User: Which surface does this minibinder cover? The target is a LysR family substrate-binding domain-containing protein from Actinomycetes.

Target: MVRAVRRRLPGLDLATEETTIAPLVEGLRKGRYDVAFTRPPLVEGLENRTLVSEPVCAVLPEGHPLAQRAELTLGELAGEHWVLTPRSSWEPWHRAFDESFRAAGFTPDVVRRDASVQSLLGLVAAGVGVTRLARSASNLRRTGVVFVPLTGESVPTEMVWLSGNDSPALHRLLDVVTEMAAATDFTRSG

Starting binder: MEEEEEEEFEEMAEKYAEKLKKERKERGEEEDEEYDLFSEIYAFAIMYLAFNEDGGSVMVKLRKN

The predicted pose of the binder on its target:
């Protein structure tokens, strides 16, 4: 179990919860939560603010011929074996994911799927295939893999909340976190 | 998320939150408990999304106490 609440502020009590996109929308609409951090695509009817956008990277075995490139196109990897996470049950994400490969002109030869990003990186390190992840996944520090940015591919992280929510505490969080995202090294090395 | 992955995620989130706090201190800004809490929430959210590329979200409930 993962818990992020470390300290309370006078007059605030913060709680965080892991969830998927469908319960996220319901939780916002029912007032169970005030705000979520998530990645697009989203449903209509929510306010959003992009905090940071980061490269999407090809993840290659360390000895791969393309591992020394500064960047790649997705199409340059069309002939590879791919290891990917399971397909999302959230149809807009499922469709957007498939479209990126289709737009690159190929259907990936998926030889393995694994829900664990760490296990997926282990498969790449073992030479089973290549994968595609946001650059922030490199924080897992798996040896034997190299992250290479994919040209023109980025993924935003957003805060989302229900339209019309004027809570001062919510808007204070939005403003402070927006400032953090602009000032942090997470938003830079791209 | 597996137990081993969960420990790694938590360590990364803590490290990132401390980096945000250190950067504020290096800018000469005063200590602020609210900023520290929001740093921890943001760091948690960013690291969680890195581990859950296929649709994870971090939900926050703000309360008055």
């Amino acid at each position: 179990m993962v818990r992020a609440v470390r300290r309370r502020l006078p007059g605030l009590d913060l709680a965080t919860e892991e969830t998927t996109i469908a319960p996220l929308v319901e939780g916002l609409r029912k007032g169970r939560y005030d705000v979520a951090f998530t990645r697009p695509p989203l449903v209509e009817g929510l306010e959003n603010r992009t905090l940071v956008s980061e490269p999407v990277c090809a993840v290659l075995p360390e000895g791969h011929p393309l591992a020394q490139r500064a960047e790649l196109t997705l199409g340059e990897l069309a002939g590879e074996h791919w290891v990917l996470t399971p397909r999302s049950s959230w149809e807009p994400w499922h469709r957007a994911f498939d479209e990126s490969f289709r737009a690159a002109g190929f259907t990936p030869d998926v030889v393995r799927r694994d829900a664990s990003v760490q296990s997926l990186l282990g498969l790449v390190a073992a030479g089973v295939g290549v994968t595609r992840l946001a650059r922030s996944a490199s924080n897992l520090r798996r040896t034997g893999v190299v992250f290479v940015p994919l040209t023109g591919e980025s993924v935003p992280t957003e805060m989302v909340w229900l339209s019309g929510n004027d809570s001062p505490a919510l808007h204070r969080l939005l403003d402070v976190v927006t400032e953090m995202a602009a000032a942090t090294d997470f938003t830079r090395s791209g | 998320m597996e137990e081993e992955e969960e420990e790694e995620f938590e360590e990364m989130a803590e490290k990132y939150a401390e980096k945000l706090k250190k950067e504020r201190k290096e800018r000469g800004e005063e200590e602020d408990e609210e900023y520290d809490l929001f740093s921890e929430i943001y760091a948690f959210a960013i690291m969680y999304l890195a581990f859950n590329e296929d649709g994870g979200s971090v939900m926050v409930k703000l309360r008055k106490n």

Model: It covers exposed strand edges and a largely hydrophobic surface between the target's strands and helices. The binder's strand pairs with target residues from D13 to T19 and from D34 to F37. Its second helix lies against target F37, L173 and M180, and its first helix reaches Q118 and F186. All structures and binding effects here are model predictions, not laboratory measurements.

User: With that binder as the reference, what does L to I at position 62 do?

Model: Predicted binding is essentially unchanged, so the reference stays. Isoleucine keeps the contacts with target A169, L170 and L173 and the backbone hydrogen bond to D34, while trading L14 for L12. Either branched hydrophobic shape seems to fit.

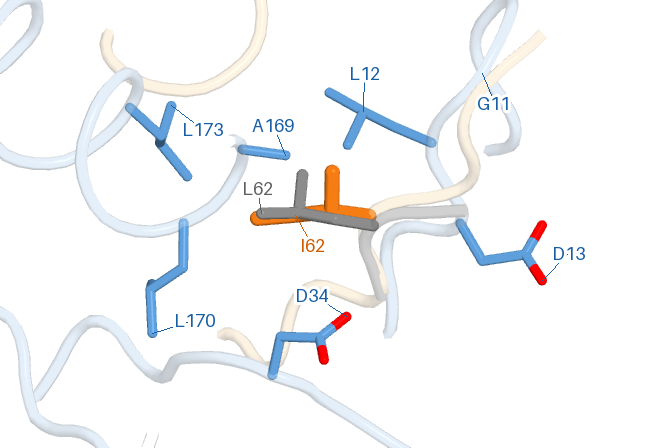
L to I at position 62 near target L12, D34 and L173, with the old side chain gray, the new one orange and target residues blue. Here and below, any dashes link polar atoms that lie close in one sampled model; some don't hold up in repeat predictions, and the text doesn't count them.

User: What about F to Y at position 44, I to M at position 46 and A to L at position 50?

Model: This design is predicted to strengthen binding and becomes the reference. Binder Y44 adds a hydrogen bond to target E18, M46 keeps the contacts with T157 and F186, and L50 reaches beyond target S136 to A137 and L140. The hydroxyl and the larger nonpolar surface may both help, but their effects cannot be separated.

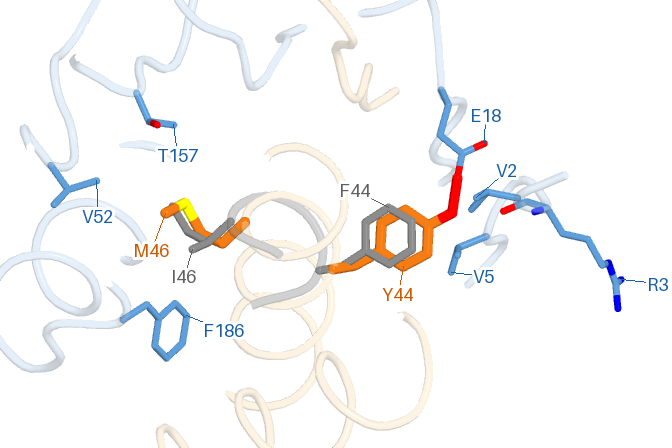
F to Y at position 44 and I to M at position 46, with target E18, T157 and F186.

User: G to N at position 56 and N to L at position 65?

Model: Predicted binding is about the same, and neither edit is kept. Binder position 56 only grazes the target either way. L65 exchanges a backbone hydrogen bond with target G11 for contact with L12 and D13, possibly an even trade.

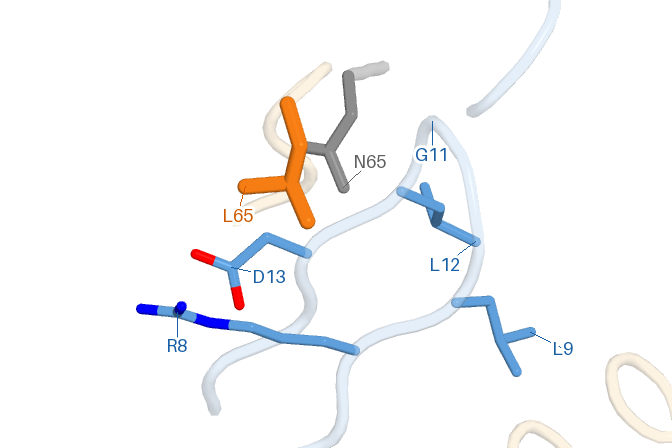
N to L at position 65, near target G11, L12 and D13.

User: M to N at position 12, L to M at position 50 and K to M at position 64?

Model: Predicted binding is reduced, so the reference stands. Binder N12 loses target N139 and L140, and M50 gives up A137 and L140 while touching F186. Thinner cover around target L140 may outweigh the new contact between binder M64 and target A169.

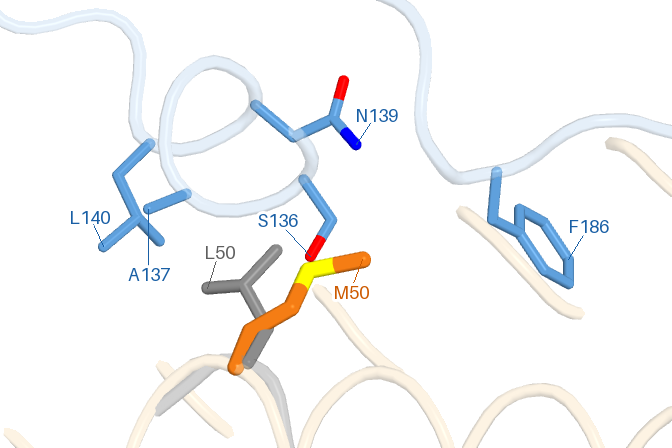
L to M at position 50, with target A137, L140 and F186.

User: And E to Q at position 8?

Model: Predicted binding holds about level, and E8 stays. Both side chains hydrogen-bond to target Q118, which suggests that this contact needs no charge.

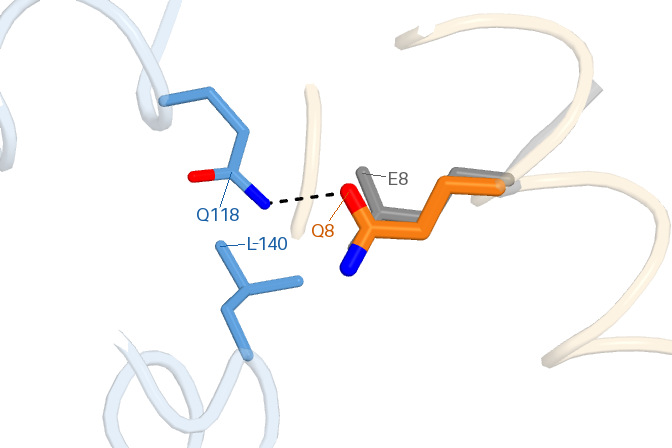
E to Q at position 8, with target Q118 and L140.

User: How about Y to R at position 48 and L to F at position 50?

Model: The pair is predicted to weaken binding and is dropped. Binder R48 gains a salt bridge to target E18, but F50 leaves A137 and L140 for N139, F186 and T187. Binder M12 also loses target N139 and L140, so the rigid ring may fit this patch less well than leucine.

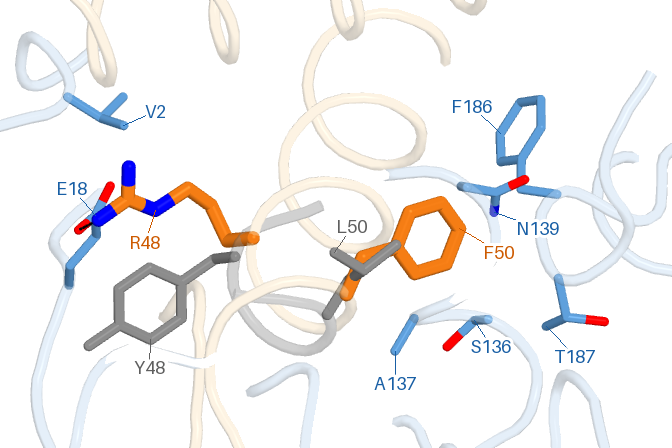
Y to R at position 48 and L to F at position 50, with target E18, S136 and F186.

User: Y to N at position 42 and L to A at position 62?

Model: Predicted binding is greatly reduced, and the reference stays. Binder Y42 normally lies against target L51, V177, M180, A181 and F186, and L62 fills another hydrophobic site. Shrinking both probably removes much buried surface, but the binder cannot be placed reliably, so its new contacts are unknown.

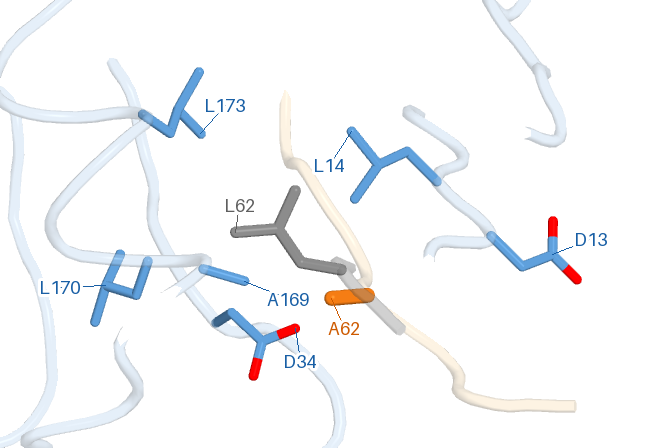
L to A at position 62, near target L14, L170 and L173.

User: What does Y to F at position 35 do?

Model: It leaves predicted binding much the same and is not kept. The ring still meets target M180, though no longer V176. The hydroxyl appears dispensable.

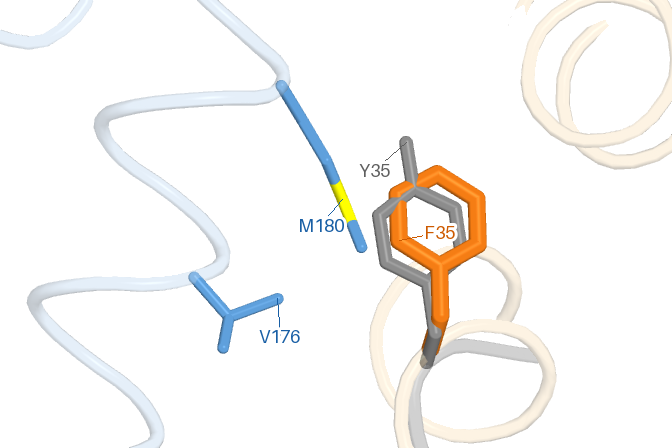
Y to F at position 35, beside target V176 and M180.

User: E to Q at position 8, L to M at position 20 and A to G at position 43?

Model: These are predicted to weaken binding, so the reference holds. Binder Q8 is neutral alone, which points toward the other edits. M20 keeps target M180 and T184 but loses F186, which G43 only brushes. Glycine's flexibility may also destabilize the second helix.

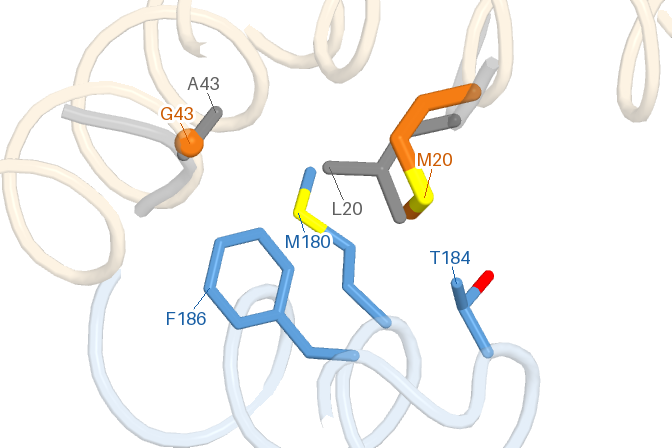
L to M at position 20 and A to G at position 43, with target M180, T184 and F186.

User: F to Y at position 9 and L to Y at position 20?

Model: Predicted binding is sharply reduced, and both are discarded. Binder Y9 swaps contact with target V2 for a hydrogen bond to E18. Y20 retains only target M180, and binder E23 loses its hydrogen bond to T184. The bulky ring at position 20 may disturb how the helices sit.

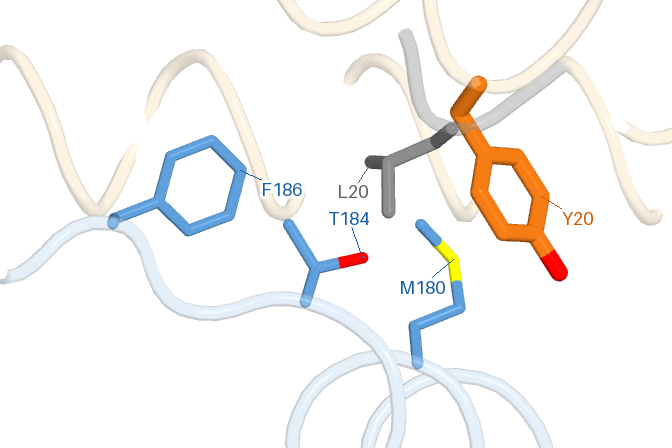
L to Y at position 20, with target M180, T184 and F186.

User: E to S at position 5, L to K at position 20 and E to P at position 40?

Model: This design is predicted to weaken binding greatly and is set aside. Binder S5 loses the hydrogen bond to target S116, K20 leaves the nonpolar M180 and F186, and P40 loses the salt bridge to target R7. Proline can also distort a helix, so several causes are plausible.

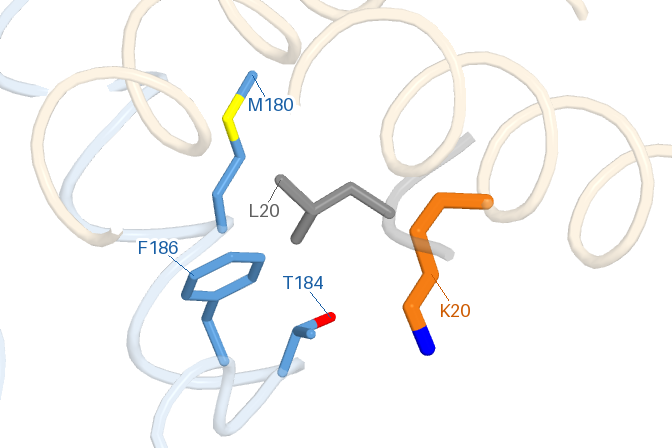
L to K at position 20, with target M180, T184 and F186.

User: What about M to Q at position 12 and Y to I at position 42?

Model: Predicted binding is much reduced, leaving the reference in place. Polar binder Q12 loses target L140 and scarcely reaches N139. The shorter I42 keeps target V177, M180 and F186 but misses L51 and A181. Both edits may leave hydrophobic surface poorly covered.

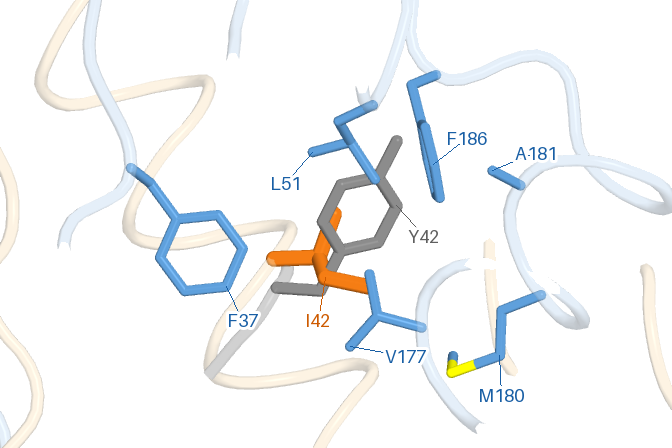
Y to I at position 42, among target L51, V177, M180 and A181.

User: K to M at position 19, F to L at position 38 and A to T at position 45?

Model: They are predicted to weaken binding substantially, and none is kept. Binder M19 loses target T184, while L38 shifts from L12, L14 and R172 toward V177 and M180. T45 still meets target F37, but with a larger, polar side chain less suited to a helix. Losing the ring that spans the target's strand and helix may matter, though no edit is isolated.

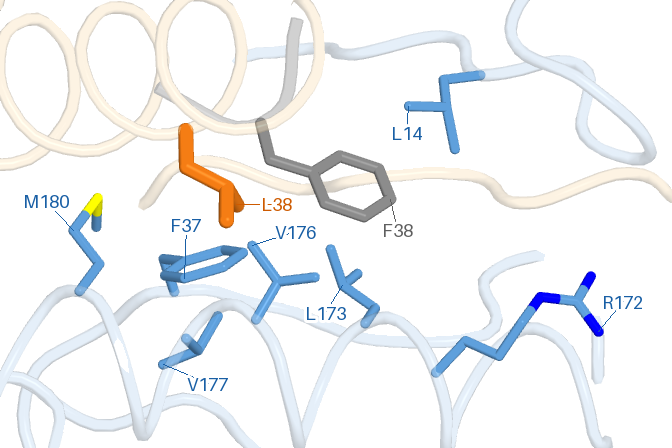
F to L at position 38, with target L14, R172, L173 and V176.

User: And M to A at position 59?

Model: Predicted binding is improved, making this the reference. Binder A59 keeps the backbone pairing with target E17 and contact with Y33, but sheds T19, L24, L28 and A36. Elsewhere, binder S39 gains target M180 and E53 gains V117. The contacts do not readily explain the gain; perhaps methionine crowds the strand.

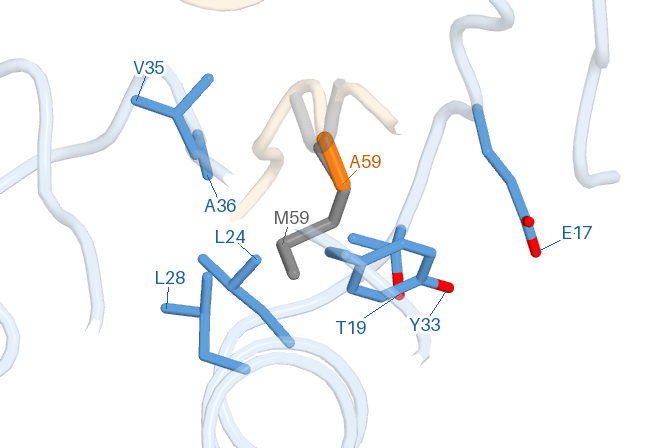
M to A at position 59, with target E17, L24, L28 and Y33.

User: K to R at position 61?

Model: Predicted binding is effectively unchanged, so K61 stays. Arginine keeps the backbone pairing with target A15, but loses the D34 salt bridge and G31 hydrogen bond and approaches the target's positive R6. The backbone may matter more than the side chain here.

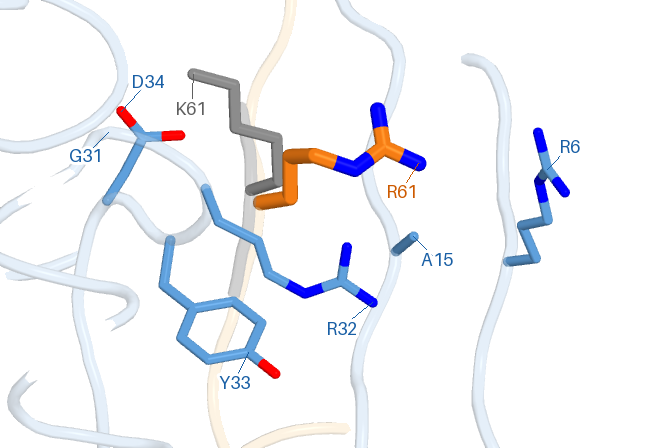
K to R at position 61, near target R6, A15 and D34.

User: Y to L at position 35 and F to L at position 51?

Model: Together they are predicted to weaken binding, and the reference stands. Binder L35 keeps target V176 but loses M180, which both tyrosine and phenylalanine reach. Binder L51 still touches target L140. The smaller surface at either position could be responsible.

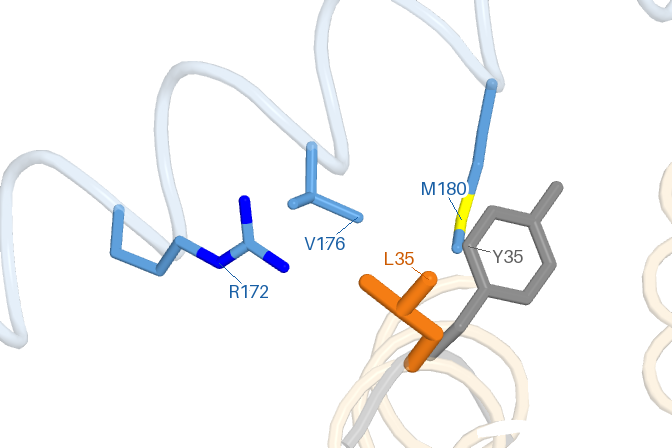
Y to L at position 35, beside target V176 and M180.

User: E to R at position 6 and R to Y at position 63?

Model: Predicted binding is improved, and this design becomes the reference. Binder R6 trades a salt bridge with target R3 for one with E18, although it remains near R3's like charge. Binder Y63 keeps the backbone pairing with target D13 and adds contact with the target's R6, D13 and L14. Its broad, uncharged ring may suit that surface, but either edit could contribute.

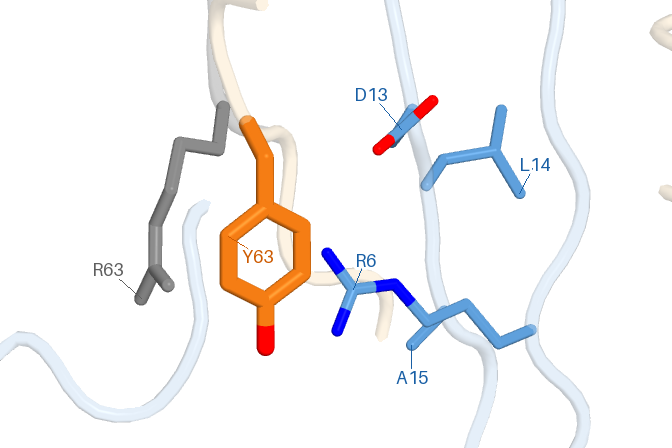
R to Y at position 63, with target R6, D13 and L14.

User: Which design is best overall?

Model: The current reference, whose predicted binding is greatly improved over the start, with a confidently modelled interface. It carries R6, Y44, M46, L50, A59 and Y63.

Final binder: MEEEEREEFEEMAEKYAEKLKKERKERGEEEDEEYDLFSEIYAYAMMYLLFNEDGGSVAVKLYKN

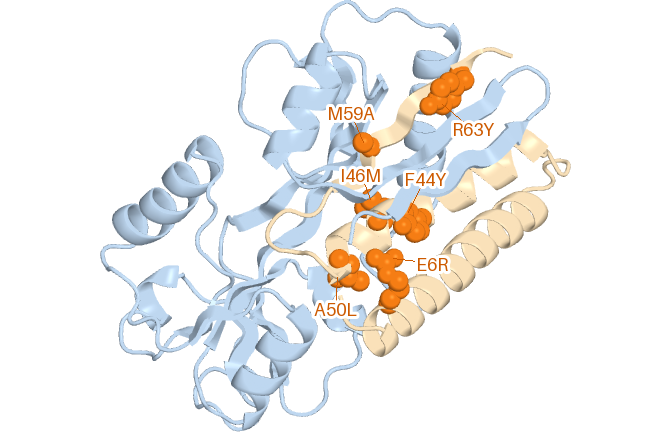
The final complex, with the target pale blue, the binder pale orange and side chains that differ from the start as orange spheres.

User: What does this target want from a binder?

Model: The predictions favor a hydrophobic helical face beside a strand paired through its backbone. On the binder's helices, they favor aromatics at 35, 38 and 42 against the target helix bearing V176 and M180, leucine at 20 near target T184, and M12 and L50 by target L140. Binder Y44 and R6 offer polar partners to target E18, while M46 covers F186. Most of these preferences are inferred from combined edits.

On the binder's strand, they favor small alanine at 59, leucine or isoleucine at 62, and possibly tyrosine at 63. Conservative swaps at binder positions 8 and 61 are tolerated.

They disfavor designs that shrink the aromatic anchors, put polar residues at 12, replace leucine at 20 or 50, or introduce glycine or proline into the second helix. An added hydrogen bond or salt bridge does not rescue predicted binding in the designs that also disturb these hydrophobic contacts.